# Designing a nanobody against a 4Fe-4S dicluster protein

The target is a bacterial 4Fe-4S dicluster domain-containing protein.

Target sequence: MKGKIIINKDLCKGCGFCITACPRELIVFDRAVNAMAIHPAAQSDTGKCNGCGLCAIVCPDIAIEVWREAKQMHGSTGSPSRAKSRGNYGTKKS

Starting nanobody: QVQLVESVGGLVQPGDSLRLSCAASGPNFDYRNYAWFRQVPGKEREFVSHIDWIDTLTYADSVEGRFTISRDSAKRTVYLQMNTLAPEDTAAYYCAAGLGYLLNPRDPNEYASWGQGTLVTVSS

Backbone model:
Amino acid sequence: MKGKIIINKDLCKGCGFCITACPRELIVFDRAVNAMAIHPAAQSDTGKCNGCGLCAIVCPDIAIEVWREAKQMHGSTGSPSRAKSRGNYGTKKS
Amino acid sequence: QVQLVESVGGLVQPGDSLRLSCAASGPNFDYRNYAWFRQVPGKEREFVSHIDWIDTLTYADSVEGRFTISRDSAKRTVYLQMNTLAPEDTAAYYCAAGLGYLLNPRDPNEYASWGQGTLVTVSS
Repeated sequence: MKGKIIINKDLCKGCGFCITACPRELIVFDRAVNAMAIHPAAQSDTGKCNGCGLCAIVCPDIAIEVWREAKQMHGSTGSPSRAKSRGNYGTKKS
Repeated sequence: QVQLVESVGGLVQPGDSLRLSCAASGPNFDYRNYAWFRQVPGKEREFVSHIDWIDTLTYADSVEGRFTISRDSAKRTVYLQMNTLAPEDTAAYYCAAGLGYLLNPRDPNEYASWGQGTLVTVSS
């Protein structure tokens, strides 16, 4: 299953909870600082994310959106790697 | 997902130097925190040294001034240079790695990945 995340680096206060939560270790601190002079979370490898959402669950800043590859609901076959919808999953932290 | 392999340790004389290396395989070498710990049989694992992902260094009081932690990004290797070795430095030495923020870099529970350990013996 393929997924992706989008991190709003300007909301991130650098707690590192998402880094610890990612079972695939796909999140690191960015070497660049954001406007608050904090090293925010950043993805290190976008191709291996499965969209599990554990990072968004723990983010106190509500800075992470999670997207999963959508499955077709009918008998037609779709391409799983390039889902045509924006996804069926957003952050649930708010 | 990082694998850590320490170099072969050795038997040395008091006052000698020895350099340990820890080869790190896996992603994110430059973004991890690394540490050395040591353990004497029958005792708890003891903190030796730490280098964080922005190269901030920390040492145990017992080794400060004698030991130096470093890393080489091109070789994906972490080093512990041990100078002025004494019999009380005899221990199994372990390389450790963590990702993210460490509340207490001296606490072994902060580190998710560990090497198998390498024995350093300083003769008495």

The site on the target combines helical I19 and T20, a strand running from I27 to F29, and loop residues including E25, R31, H39 and S44. Both chains are numbered sequentially, without an antibody numbering scheme. Nothing here is measured: structures and outcomes alike are computed predictions.

At the start, binder W53 lies against target F29, D30, R31 and H39, binder R32 forms a salt bridge with target E25, and binder L99 rests on target I19 and E25. Each step makes one or more swaps in the parent sequence, the best binder so far.

## CDR2 and CDR3

Problem 1. Binder I54 in CDR2 and L103 in CDR3 have no steady contact with the target. What does I54->L + L103->R do?

Solution. Predicted affinity rises, and both swaps enter the parent sequence. L54 now meets target H39, while R103 has no lasting contact. Leucine branches farther from the backbone, which may help it reach the histidine ring, but neither swap is tested alone.

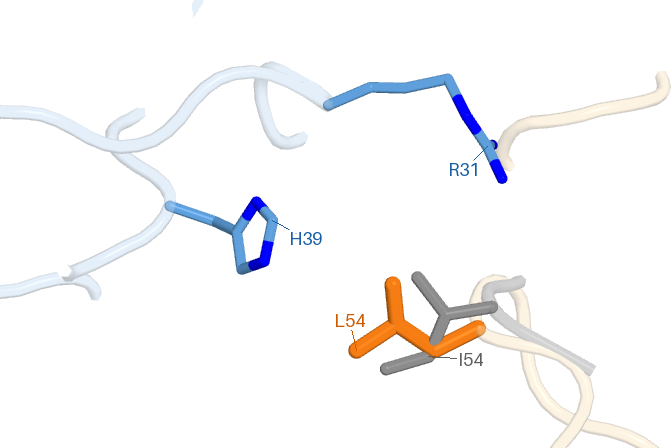
I54->L near target R31 and H39, with the old side chain gray, the new one orange and target residues blue. Each close-up shows one of several predicted models, with close polar atoms joined by dashes; the text follows the consensus of the predictions, so the two can differ.

Problem 2. Binder L99 rests on target I19 and E25, and binder G100 grazes target I19 and F29. What follows from L99->M + G100->H?

Solution. Predicted affinity falls sharply, and the parent sequence stays, as it does after every loss. The binder cannot be placed reliably, so new contacts are unknown. Histidine may crowd the space beside glycine, though methionine could also contribute.

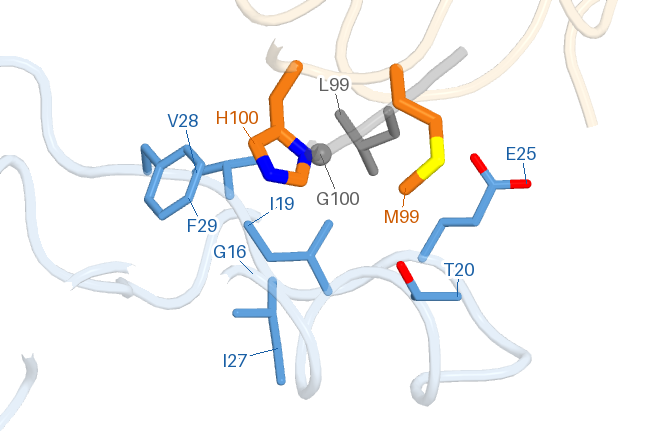
L99->M + G100->H with target I19, E25 and F29.

## CDR1 and the neighbouring loops

Problem 3. Binder Y31 lies against target V28 and R31. How does Y31->F, which removes only the hydroxyl, fare?

Solution. The swap is predicted to be damaging and leaves no dependable model of the complex. In this parent sequence, the ring's polar tip may suit the surroundings of target R31.

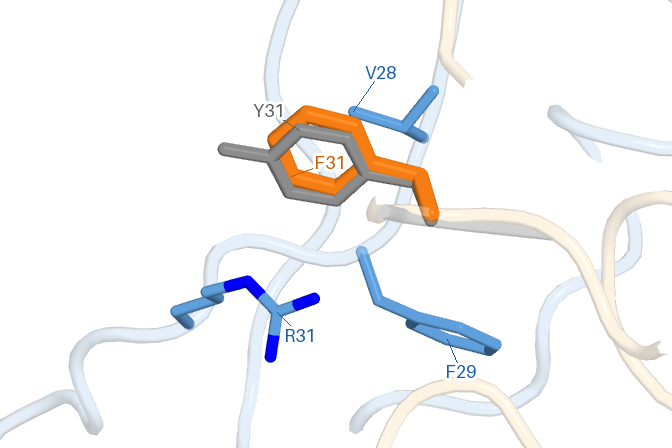
Y31->F beside target V28, F29 and R31.

Problem 4. Binder N28 touches target V28 and hydrogen-bonds to target S44, while binder Y101 now only brushes target C15 and F29. What about N28->S + Y101->K?

Solution. The pair is predicted to be tolerated, with about no change, and is not carried forward. S28 keeps the bond to target S44, and K101 leans on target F29. A small polar group and lysine's hydrocarbon stem plausibly cover the old roles.

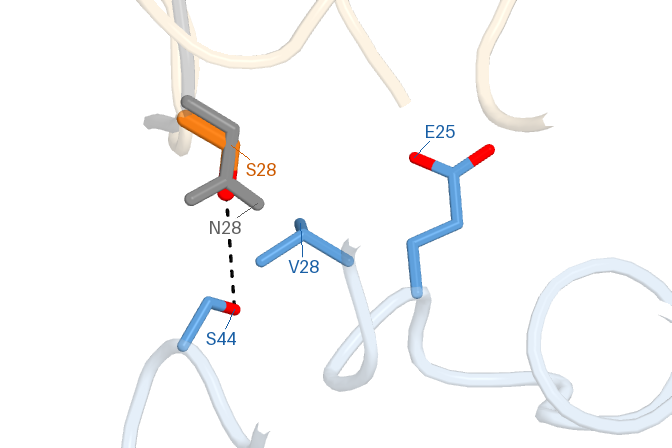
N28->S with target E25, V28 and S44.

Problem 5. Binder Y31 contacts target V28 and R31, and binder L54 contacts target H39. What is the effect of Y31->F + L54->Q?

Solution. Predicted affinity falls, and the binder's position is uncertain. Since Y31->F already loses ground alone, this step says little about the more polar glutamine.

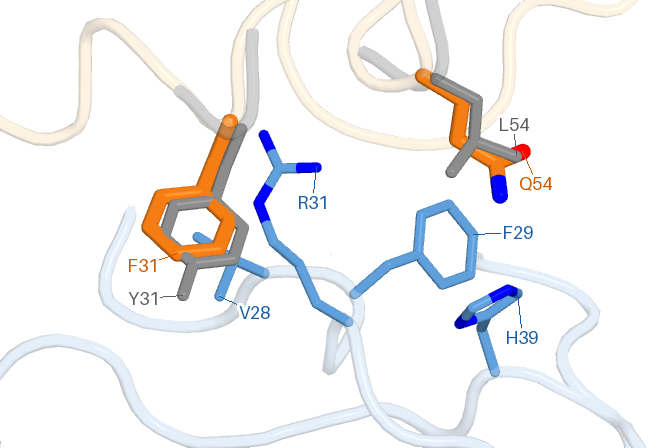
Y31->F + L54->Q near target V28, R31 and H39.

Problem 6. Binder L54 sits against the ring of target H39. What happens when L54->Y brings in a ring of its own?

Solution. This is predicted to be severely damaging. No trustworthy arrangement emerges. Aromatic rings can stack with histidine, but tyrosine may be too long and rigid for this spot.

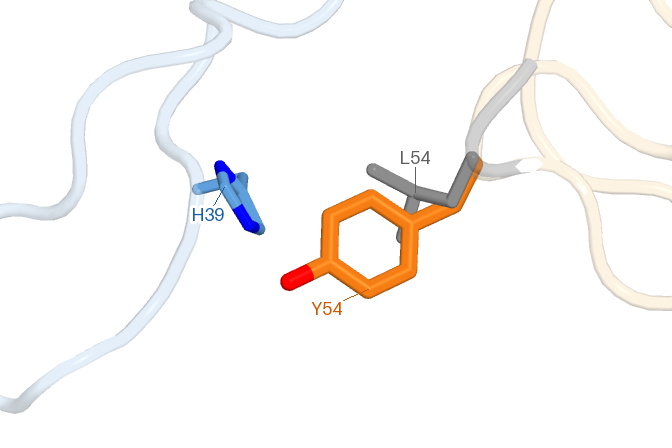
L54->Y beside target H39.

## CDR3 against target I19 and E25

Problem 7. Binder L99 touches target I19 and E25. Does L99->I, a swap between isomers, matter?

Solution. It does: predicted affinity falls, with no reliable contacts to inspect. Size and hydrophobicity hardly change, so branching next to the backbone probably fits less well.

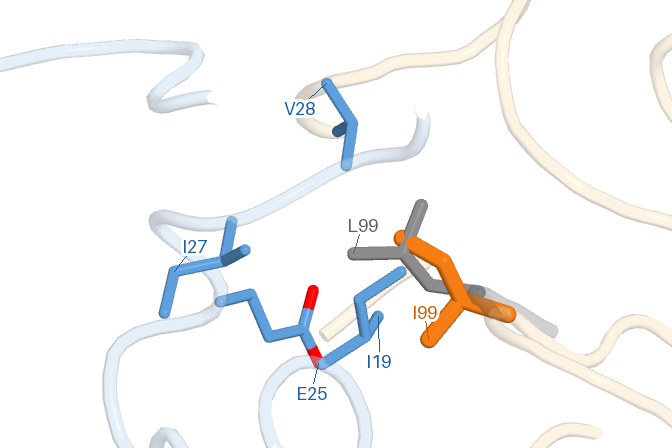
L99->I with target I19, E25, I27 and V28.

Problem 8. L99->E puts a carboxylate where the binder's leucine meets target I19 and E25. How does the prediction respond?

Solution. Predicted affinity falls steeply, and the complex is poorly defined. Glutamate would likely lose nonpolar contact with target I19 and be repelled by target E25.

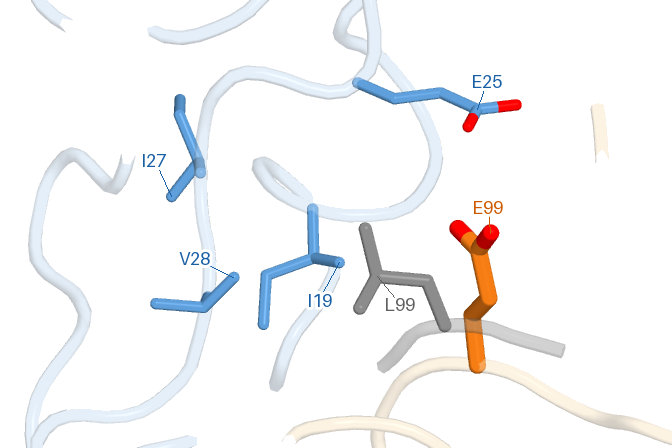
L99->E facing target I19 and E25.

Problem 9. L99->W offers target I19 and E25 a broader hydrophobic surface than leucine does. What results?

Solution. Tryptophan is predicted to be damaging, and its placement is unclear. Together with isoleucine, it suggests that this patch selects for shape as well as hydrophobicity.

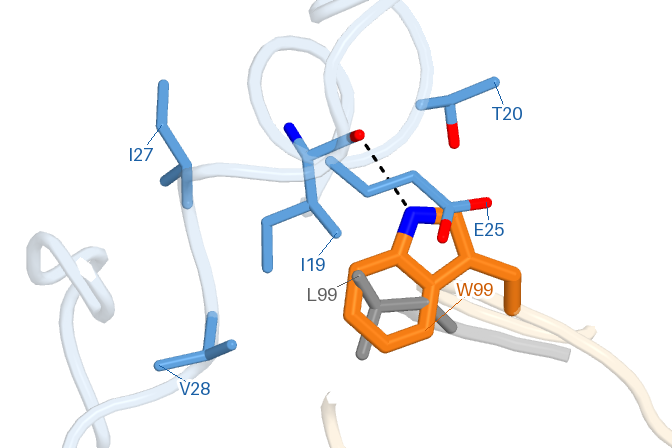
L99->W near target I19, T20 and E25.

## Across the three loops

Problem 10. Binder R32 forms a salt bridge with target E25, and binder G100 skims target I19 and F29. What does R32->L + G100->N do?

Solution. A large fall in predicted affinity follows, without a credible binding geometry. Leucine cannot keep the charge pair, and asparagine may disturb CDR3, but this step cannot divide the loss between them.

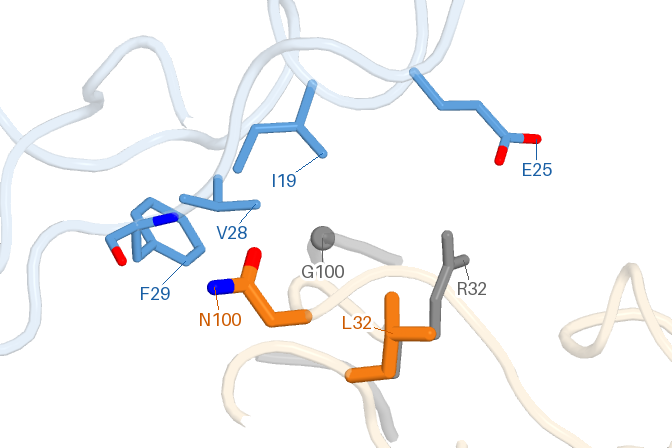
R32->L + G100->N with target I19, E25 and F29.

Problem 11. Binder L54 leans on target H39. How does L54->H compare?

Solution. Histidine is predicted to be highly damaging, and no contacts can be assigned. As with tyrosine, a flat, partly polar ring seems a poor substitute for an aliphatic side chain.

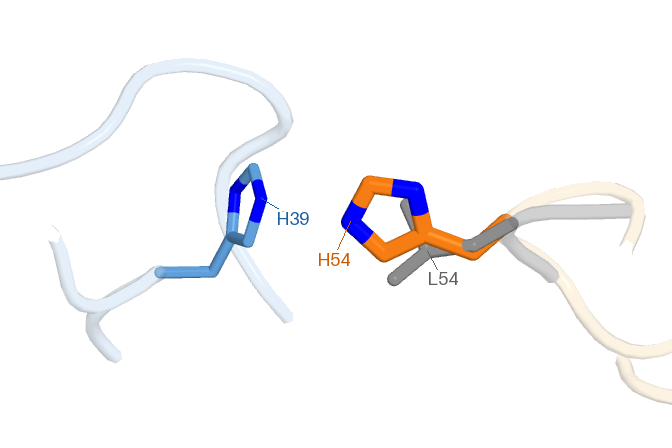
L54->H next to target H39.

Problem 12. The ring of binder Y31 touches target V28 and R31. What comes of Y31->L?

Solution. Predicted affinity falls a long way, and the binder finds no dependable position. Hydrophobicity alone appears insufficient, and leucine's forked end may sit awkwardly where the flat ring lies.

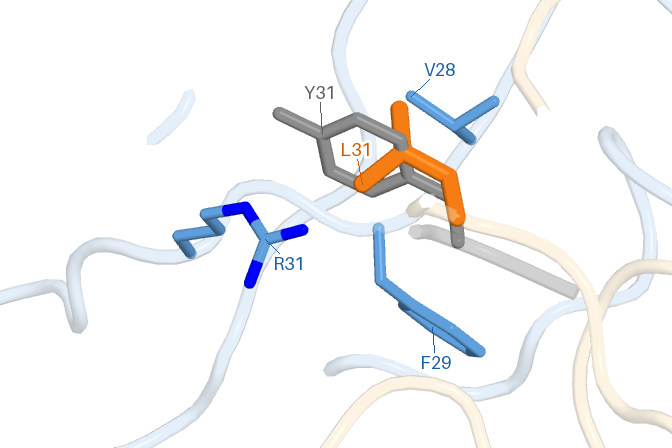
Y31->L beside target V28, F29 and R31.

Problem 13. Binder N28 contacts target V28 and hydrogen-bonds to target S44, while binder Y101 lightly touches target C15 and F29. How does N28->Y + Y101->F fare?

Solution. The combination is predicted to be strongly damaging, leaving the interface unresolved. Given step 4, a bulky ring displacing the bond to target S44 is a plausible cause, although neither swap is isolated.

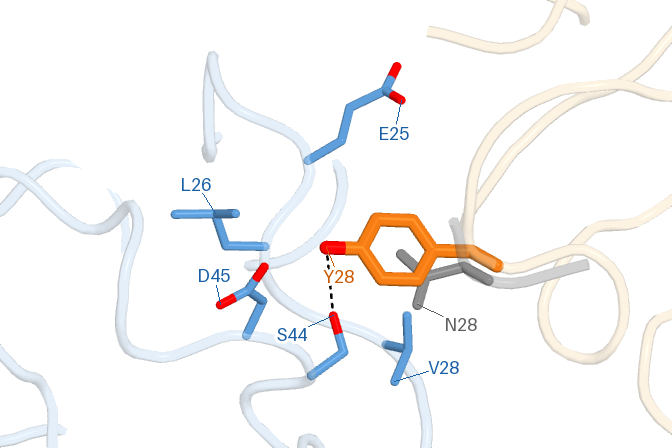
N28->Y near target E25, V28 and S44.

## CDR3 and CDR1 around the target strand

Problem 14. Binder G100 just reaches target I19 and F29. What happens when G100->S adds a small side chain?

Solution. Predicted affinity falls, and the modelled complex is unreliable. Space may be tight, or the loop may need backbone angles that glycine adopts most easily.

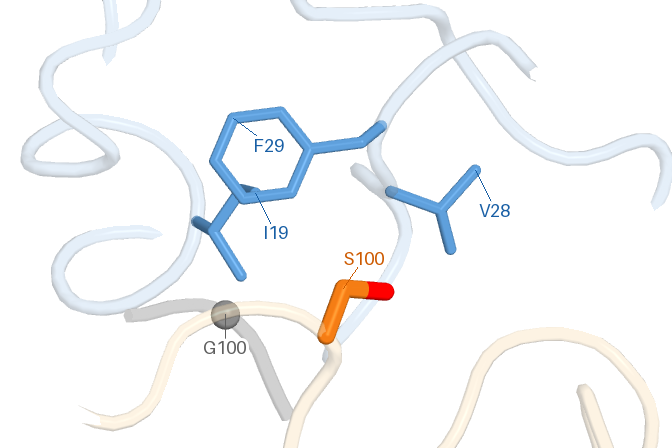
G100->S with target I19, V28 and F29.

Problem 15. Binder Y31 rests on target V28 and the positively charged target R31. What does Y31->E bring?

Solution. Glutamate is predicted to be damaging. A salt bridge is conceivable, but there is no convincing structure to support one. Placing a charge beside target V28 may cost more than any attraction returns.

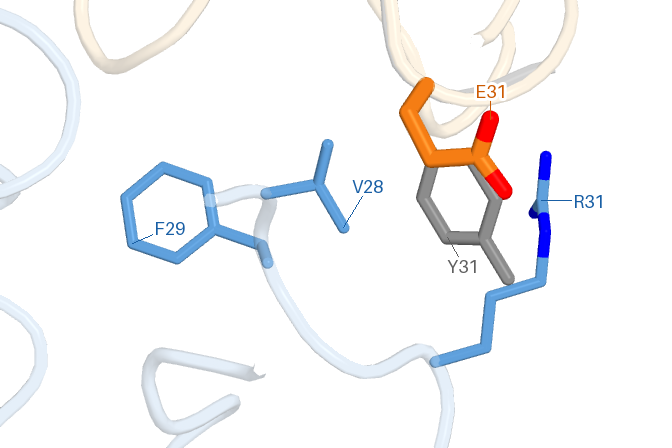
Y31->E near target V28 and R31.

Problem 16. Binder G100 grazes target I19 and F29, and binder Y101 grazes target C15 and F29. What follows from G100->M + Y101->S?

Solution. Predicted affinity falls heavily, and the new contacts cannot be read. Step 14 makes the loss of glycine a likely contributor, though removing the neighbouring ring may also matter.

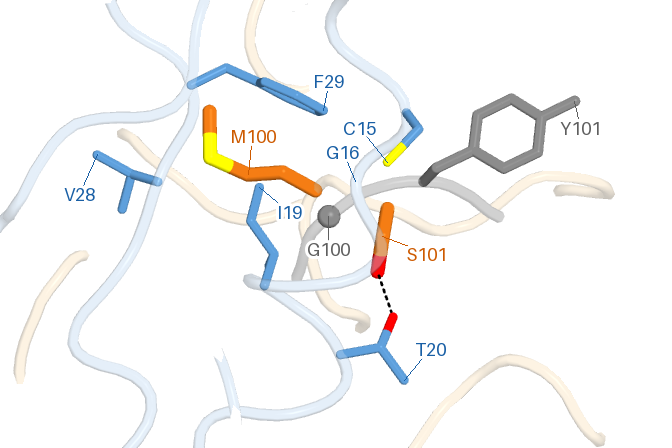
G100->M + Y101->S with target C15, I19 and F29.

Problem 17. Binder G98 in CDR3 makes no steady target contact. What is the effect of G98->L?

Solution. Predicted affinity rises greatly, and L98 joins the parent sequence. It makes no steady target contact either, so contacts do not explain the gain. Leucine might restrict the loop to a shape that suits the site.

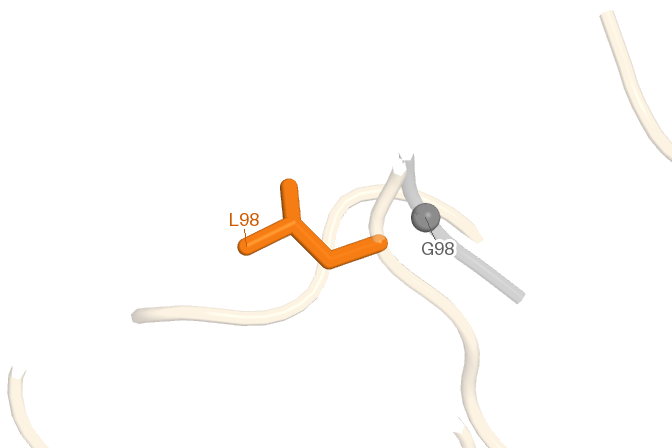
G98->L, with no target residue close enough to draw.

Problem 18. In the new parent sequence, binder Y31 touches target V28 but no longer target R31. How does Y31->A fare?

Solution. The swap is predicted to be advantageous and is kept. A31 still reaches target V28, and binder P27 gains contact with target T46. A small side chain may let CDR1 settle closer. The earlier swaps at this position are all made without L98, so the benefit could depend on that background.

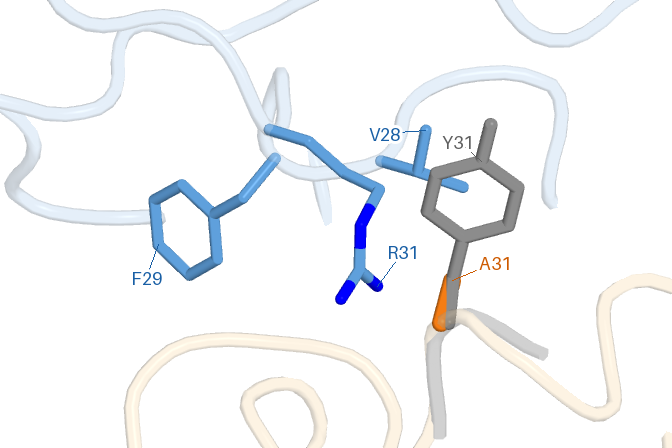
Y31->A beside target V28, F29 and R31.

Problem 19. Binder G100 still only brushes target I19 and F29. What does G100->N do on its own?

Solution. Predicted affinity falls, so glycine stays. Yet N100 hydrogen-bonds to target T20 and the backbone of target G16, and lies against target G16 and I19. These added contacts do not explain the loss; loop strain or the cost of stripping water from the amide may outweigh them.

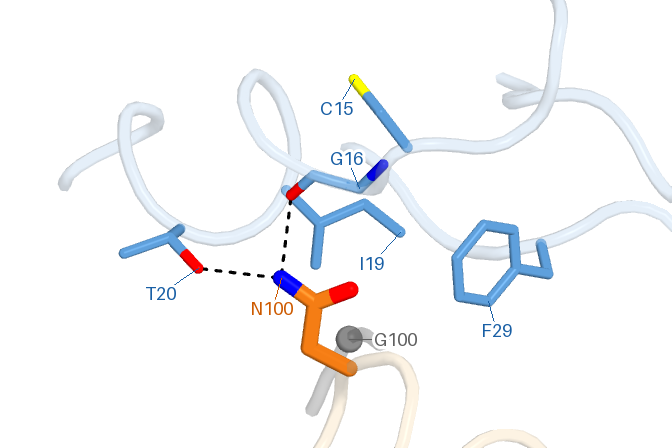
G100->N with target G16, I19 and T20.

## The whole interface

The best design comes from step 18 and carries Y31->A + I54->L + G98->L + L103->R. Its predicted affinity is far above that of the start, and its interface is modelled with moderate confidence.

Final nanobody: QVQLVESVGGLVQPGDSLRLSCAASGPNFDARNYAWFRQVPGKEREFVSHIDWLDTLTYADSVEGRFTISRDSAKRTVYLQMNTLAPEDTAAYYCAALLGYLRNPRDPNEYASWGQGTLVTVSS

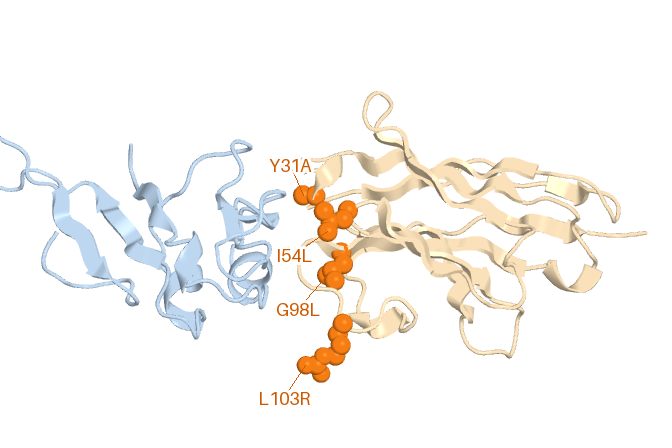
The final complex, with the target pale blue, the binder pale orange and side chains that differ from the start as orange spheres.

The predictions favor leucine at binder position 99 against target I19 and E25, glycine at 100, and leucine at 54 against target H39. Leucine at binder position 98 gives the largest gain, apparently indirectly. In CDR1, they favor a small hydrogen-bonding residue at 28 for target S44 and, with L98 present, alanine at 31 against target V28.

The modelled interface also rests on binder W53, spanning target F29, D30, R31 and H39, and on binder R32, paired with target E25. The former is never swapped and the latter never alone, so their importance is inferred. Binder position 101 can reach target F29 with tyrosine or lysine.

On the binder, the predictions argue against tyrosine or histidine at 54; phenylalanine, leucine or glutamate at 31, at least without L98; negative charge, extra bulk or altered branching at 99; and replacing glycine at 100, even with a side chain that adds hydrogen bonds.